Nanobody variants against a helical surface of an EthD domain

The nanobody covers a helical surface on an EthD domain-containing protein from leotiomyceta, where exposed leucine, valine and proline side chains lie among lysines and glutamines. All structures and outcomes described here are model predictions, and none has been checked by experiment.

Target sequence: MENGHQAKQPMLCLTICAYRKGGMDEEAYRSYMTKVHAPLVQGLMVKHGIDKFSMTHNPLSTRSLMGRIFDPQFSNMADYDCIVQVQFRNIEQFVALKEDPLYKQAVFADHNKFADTNRSKMTIGWVQDFLRDGALV

Starting nanobody: EVQLVESGGRLVRTGGSLRLSCAASGSTSSLYYIGWFRQAPGKEREVVALILLRVGTTWHADFVKGRFTISRDNAKNTVYLQMNSLKPEDTAVYYCAAFDKRTKTDYWGQGTQVTVSS

The predicted pose of the binder on its target:
Amino acid sequence: MENGHQAKQPMLCLTICAYRKGGMDEEAYRSYMTKVHAPLVQGLMVKHGIDKFSMTHNPLSTRSLMGRIFDPQFSNMADYDCIVQVQFRNIEQFVALKEDPLYKQAVFADHNKFADTNRSKMTIGWVQDFLRDGALV
Amino acid sequence: EVQLVESGGRLVRTGGSLRLSCAASGSTSSLYYIGWFRQAPGKEREVVALILLRVGTTWHADFVKGRFTISRDNAKNTVYLQMNSLKPEDTAVYYCAAFDKRTKTDYWGQGTQVTVSS
């Protein structure tokens, strides 16, 4: 875990808001993502200096939890199946990852097994933490 | 330092079978994957199959799915590629490769030639 007593340049975060492939069961999607796709790509992420890689899966069971926090400000629910977040120090790290021959030949093609990439939305932004593990940052 | 030595490449007829071997030696405990790549004349090197050692699963490229199978001998540091239903387009130099997650280093074998004749 990070020891945050030193000033550092903040991380960039790529966020991918993703939908599963048409006709794919949501548990099959989650299982493929965690057992096949993530292991395929995470070694390459280590190779290219990626600092953090996480997936938030949004099955029907967790979507219902929005009803427990509903109000006029918390009423517009998105329906993405998964939110993927990747953190790195500079964009050249992610460029190098995408240029890796194994990424281009294996990881890129693997997206066709589980993703509806025509519907994916993405952002890149700076990360700023305010609370970490229950403590003020 | 990891050394990879391929063997088993030869000339075979279309429809035939062949088994390639890759012996790994040296500091292999931190390898993340080990597997097979190939390069045909005038083409870019491409991944054929991998074993993802942390989780133990295998991955195969779509162009060899159902025909080639990667495996590992649990008693030896040896990885195999069983190649069935070979086609002329499978003609290539086949390389064993590995990635060490501790040193972030790729290791490559010298390659073994596979030639598939009509």

Numbering runs sequentially along each chain rather than following an antibody scheme. Each round edits the best design so far and is judged against it.

Round 1 changes leucine 52 to threonine in CDR2 and lysine 104 to tryptophan in CDR3, and the predicted loss is large. Originally Leu52 rests on the target's Pro39 and Lys104 on its Val46. The variant cannot be placed reliably, so there are no new contacts to show which edit is responsible.

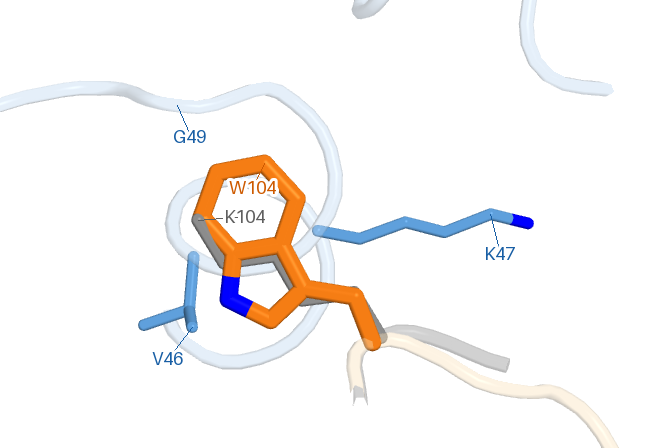
Lysine 104 to tryptophan near target Val46, Lys47 and Gly49, with the old side chain gray, the new one orange and target residues blue. Throughout, dashed lines are the polar contacts of just the one model drawn; the discussion ignores those that don't recur across predictions.

Round 2 combines threonine 57 to alanine in CDR2 with aspartate 106 to tyrosine in CDR3. The modelled interface deteriorates sharply, leaving no dependable pose. Thr57 only grazes the target's Lys35, whereas Asp106 forms a salt bridge with its Lys47. Losing that charge pair is the likelier cause, though neither edit is isolated.

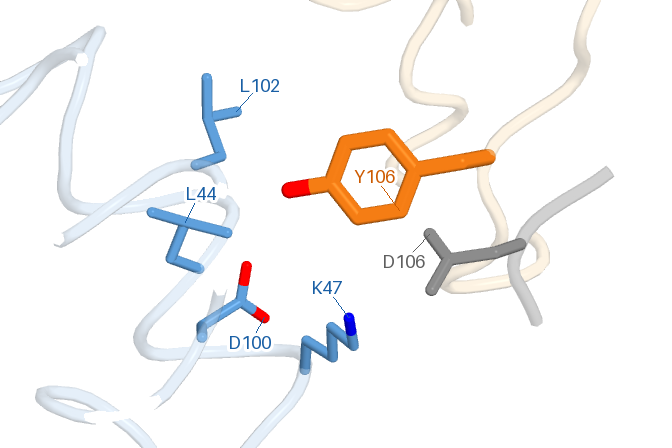
Aspartate 106 to tyrosine, with target Leu44, Lys47, Asp100 and Leu102.

In round 3, phenylalanine 99 to valine and lysine 101 to arginine, both in CDR3, give much lower predicted affinity. Beforehand, Phe99 lies against the target's Lys47 and Lys101 hardly reaches its Val46. Valine may be too short to replace the ring, but the variant's placement is too uncertain to tell.

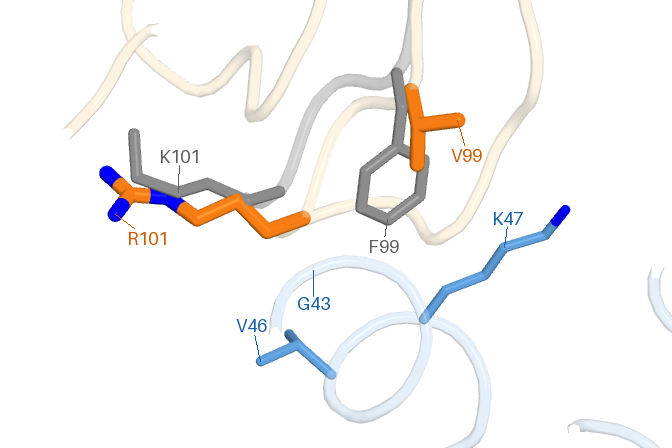
Phenylalanine 99 to valine and lysine 101 to arginine, beside target Gly43, Val46 and Lys47.

Round 4 pairs tryptophan 59 to isoleucine in CDR2 with aspartate 106 to tyrosine, and the predicted effect is strongly negative. The edits remove both the broad ring covering the target's Leu40 and Ala106 and the charge facing its Lys47. Either could matter, and no trustworthy pose emerges. The starting nanobody remains the best design so far.

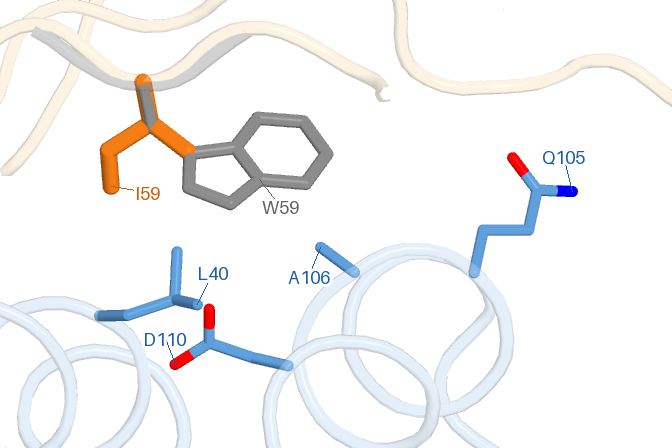
Tryptophan 59 to isoleucine, with the variant laid onto the earlier pose near target Leu40, Gln105, Ala106 and Asp110.

Round 5 changes lysine 101 to valine, and the modelled interface improves. Valine settles against the target's Val46, which lysine only brushed, and the binder's Tyr32 adds packing against target Pro39. A compact hydrocarbon probably suits this nonpolar spot better than a flexible, charged chain. The edit is carried forward.

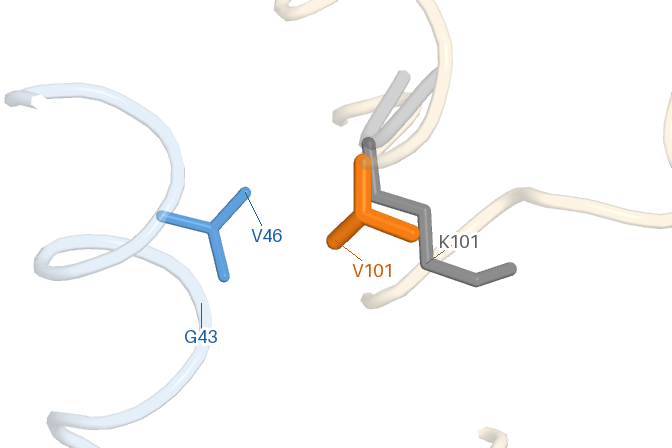
Lysine 101 to valine, beside target Gly43 and Val46.

Round 6, tyrosine 33 to phenylalanine in CDR1, leaves predicted affinity about the same. Either ring sits against the target's Leu102, suggesting that the hydroxyl contributes little. The edit is not kept.

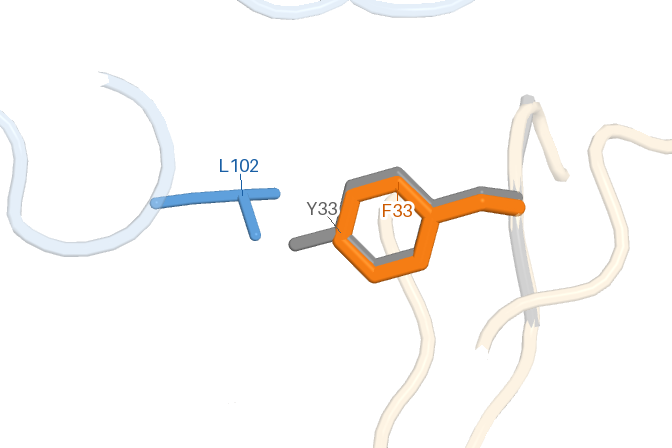
Tyrosine 33 to phenylalanine, beside target Leu102.

Round 7 changes tyrosine 32 to aspartate and tyrosine 33 to glutamate in CDR1, for a large predicted gain. Tyr32 lay across the target's Pro39, Gln42 and Gly43, hydrogen bonding to Gln42 and the Pro39 backbone; Asp32 keeps only the bond to Gln42. Glu33 gives up the ring's packing on target Leu102 and merely skims it and Leu40.

Elsewhere, the binder's Leu50 leaves Leu102 and framework Phe37 takes it up, while Leu52 gains the target's Val36 and Thr57 closes on its Lys35. Removing the bulky rings may let these neighbours seat better, and acidic residues may suit a surface bearing lysines. Neither edit can be credited alone, and both are carried forward.

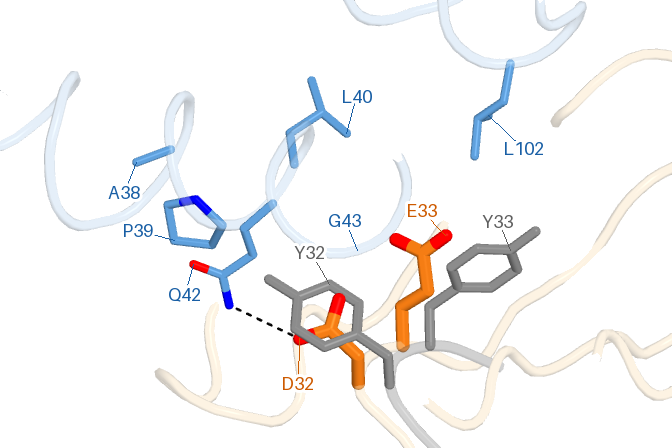
Tyrosine 32 to aspartate and tyrosine 33 to glutamate, with target Pro39, Leu40, Gln42, Gly43 and Leu102.

Round 8, valine 101 to phenylalanine, is expected to reduce affinity. The ring leaves the target's Val46 for Gly43, Leu44, Lys47 and Leu102. New contacts appear, including a hydrogen bond from Trp59 to target Asp110, but the binder's Asp32, Leu52 and Thr57 lose contacts with Gln42, Val36 and Lys35 respectively. The larger side chain seems to fit at the expense of the other loops.

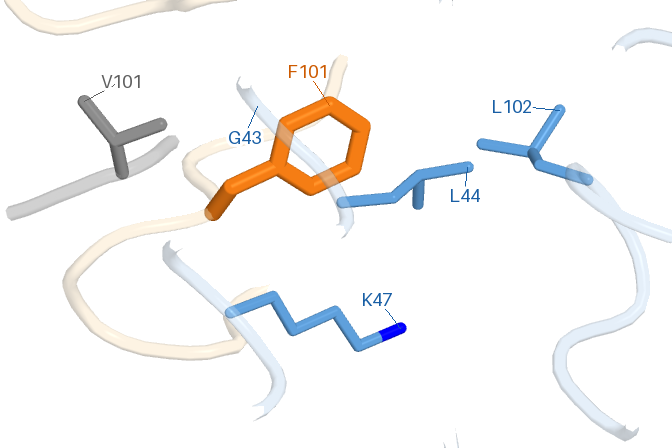
Valine 101 to phenylalanine, with the old binder laid onto the new pose near target Gly43, Leu44, Lys47 and Leu102.

Round 9 changes valine 101 to threonine, and predicted affinity is much lower. Threonine lies against the target's Gly43 instead of Val46. Phe99 loses Gly43, Asp32 its bond to target Gln42, and Thr57 its packing on target Lys35. Threonine is nearly valine's shape, so the hydroxyl replacing a methyl is probably what this site disfavors. Val101 stays.

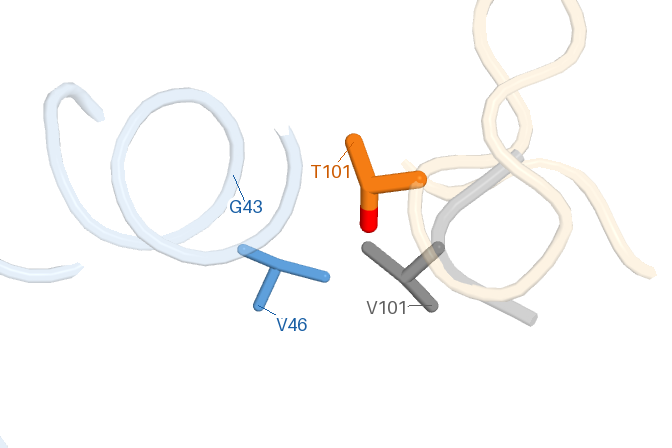
Valine 101 to threonine, beside target Gly43 and Val46.

In round 10, lysine 104 to valine brings a large predicted loss. Lys104 leans on the target's Val46, and without it the nanobody has no reliable placement. Lysine's long aliphatic stem may offer a reach that valine lacks, though its charge could also matter.

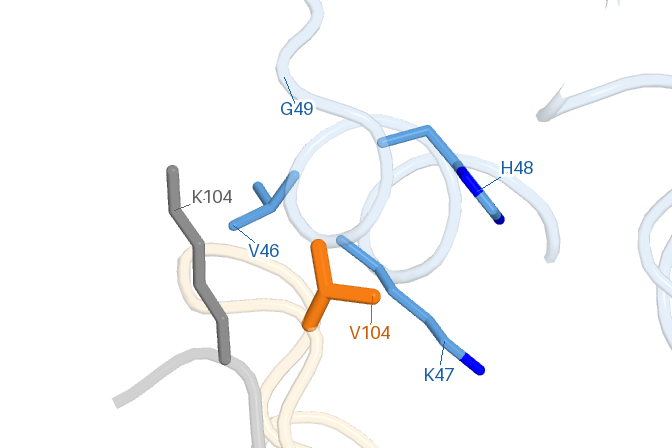
Lysine 104 to valine, with the variant laid onto the earlier pose near target Val46, Lys47, His48 and Gly49.

Round 11 changes leucine 52 to arginine, and the modelled interface deteriorates. Leucine covers the target's nonpolar Val36, Pro39 and Leu40. Arginine instead hydrogen bonds to the Leu40 backbone and reaches Leu44 and Leu102, and the pose shifts. Glu33 gains a salt bridge with target Lys47, but framework Phe37 loses Leu102 and Arg45 loses its backbone hydrogen bond to target Gln105. The new polar contacts apparently do not repay the displacement.

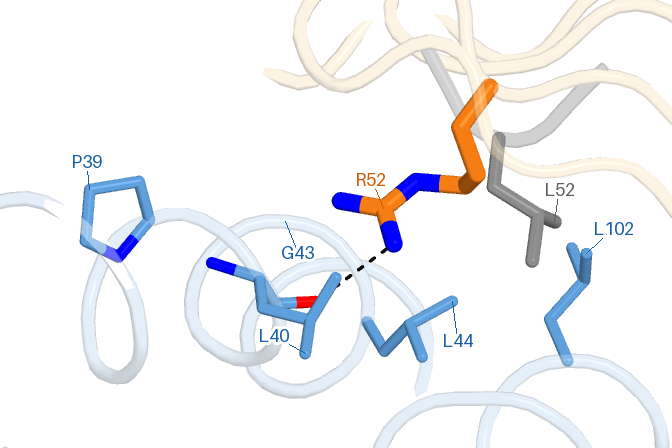
Leucine 52 to arginine, with the old binder laid onto the new pose near target Pro39, Leu40, Leu44 and Leu102.

For round 12, phenylalanine 99 to asparagine, the predicted effect is strongly negative. The ring covered the target's Gly43 and Lys47, whereas asparagine scarcely meets Gly43. Glycine leaves an open patch on a helix, which a broad ring presumably fills better than a small amide. A new hydrogen bond from Trp59 to target Asp110 does not compensate.

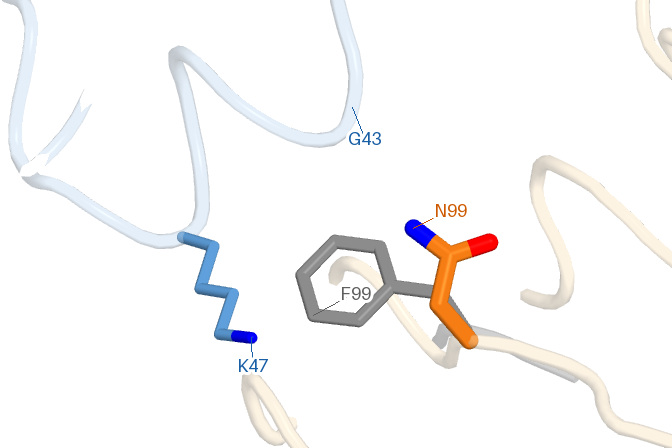
Phenylalanine 99 to asparagine, beside target Gly43 and Lys47.

Round 13 combines aspartate 32 to isoleucine with leucine 52 to isoleucine and is expected to reduce affinity greatly. Ile32 cannot make the side-chain hydrogen bond to the target's Gln42, and Ile52 retains Pro39 but loses Val36 and Leu40. The binder's Thr57 also stops packing against target Lys35. This round alone cannot apportion the loss.

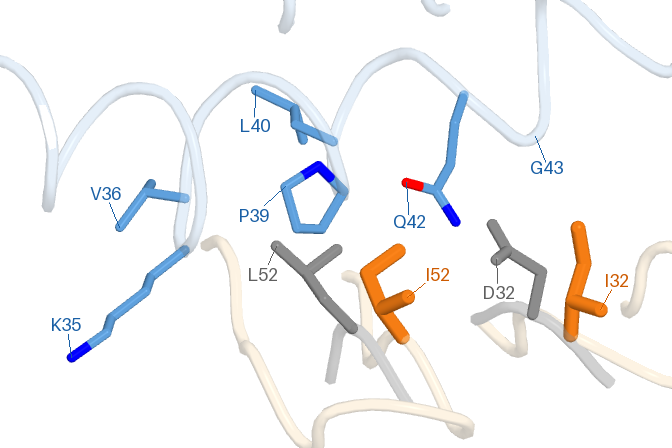
Leucine 52 to isoleucine and aspartate 32 to isoleucine, with target Lys35, Val36, Pro39, Leu40, Gln42 and Gly43.

Round 14 pairs valine 55 to phenylalanine in CDR2 with phenylalanine 99 to asparagine, and the predicted effect is roughly neutral. Asn99 again hardly engages the target. Phe55 keeps valine's contacts with target Lys35 and Pro39 and extends to Thr34, while the binder's Arg54 gains a hydrogen bond to Gln42. Since Asn99 alone fared so poorly, Phe55 appears to compensate, perhaps by covering more of the helix. Neither edit is kept.

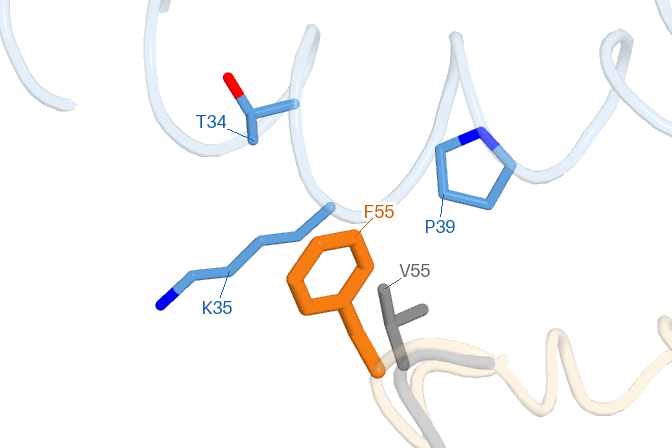
Valine 55 to phenylalanine, beside target Thr34, Lys35 and Pro39.

Round 15 makes aspartate 32 to isoleucine on its own, and predicted affinity is essentially unchanged. The hydrogen bond to the target's Gln42 gives way to a faint touch on Gly43, so that bond looks dispensable. This points to Ile52 as the main liability in round 13, possibly because it branches closer to the backbone than leucine. Asp32 is retained.

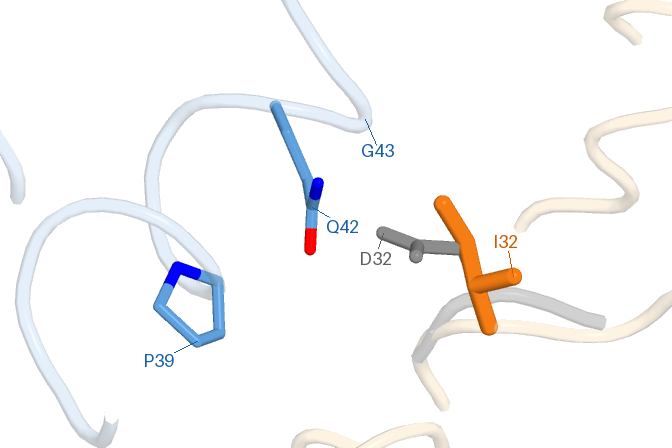
Aspartate 32 to isoleucine, beside target Pro39, Gln42 and Gly43.

The best design overall comes from round 7 and carries tyrosine 32 to aspartate, tyrosine 33 to glutamate and lysine 101 to valine. It shows a large predicted gain over the start, and its interface is modelled with confidence.

Final nanobody: EVQLVESGGRLVRTGGSLRLSCAASGSTSSLDEIGWFRQAPGKEREVVALILLRVGTTWHADFVKGRFTISRDNAKNTVYLQMNSLKPEDTAVYYCAAFDVRTKTDYWGQGTQVTVSS

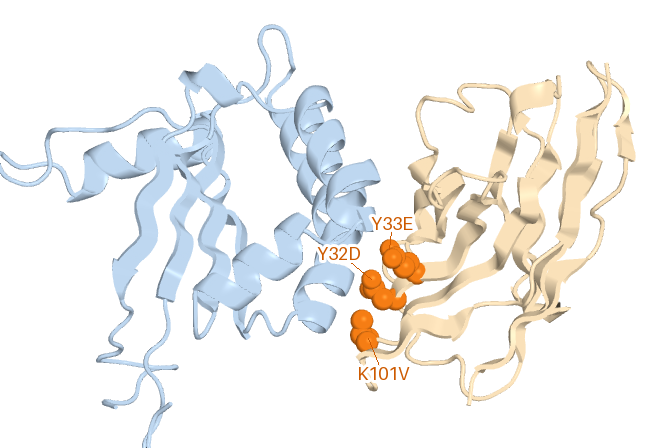
The whole final complex, with the target pale blue, the binder pale orange and the side chains that differ from the start as orange spheres.

The predictions favor a binder that lays well-fitted nonpolar side chains along the target helix from Lys35 to Lys47. That means leucine at 52 over target Val36, Pro39 and Leu40, phenylalanine at 99 over Gly43 and Lys47, and a compact valine at 101 joining Lys104 against Val46. Phenylalanine at 55 looks useful, though it was seen only alongside Asn99. In CDR1, the acidic pair at 32 and 33 is preferred to the tyrosines, yet position 32 also accepts isoleucine.

Around this core, the favored design keeps Trp59 on target Leu40 and Ala106 and Asp106 paired with Lys47, although both were edited only in combination. Its framework contributes too, with Phe37 and Val47 on target Leu102, hydrogen bonds to Gln105, and Asp62 paired with Lys113. The predictions argue against arginine or isoleucine at 52, a polar or bulky residue at 101, valine at 104, and shrinking 99 without added packing elsewhere.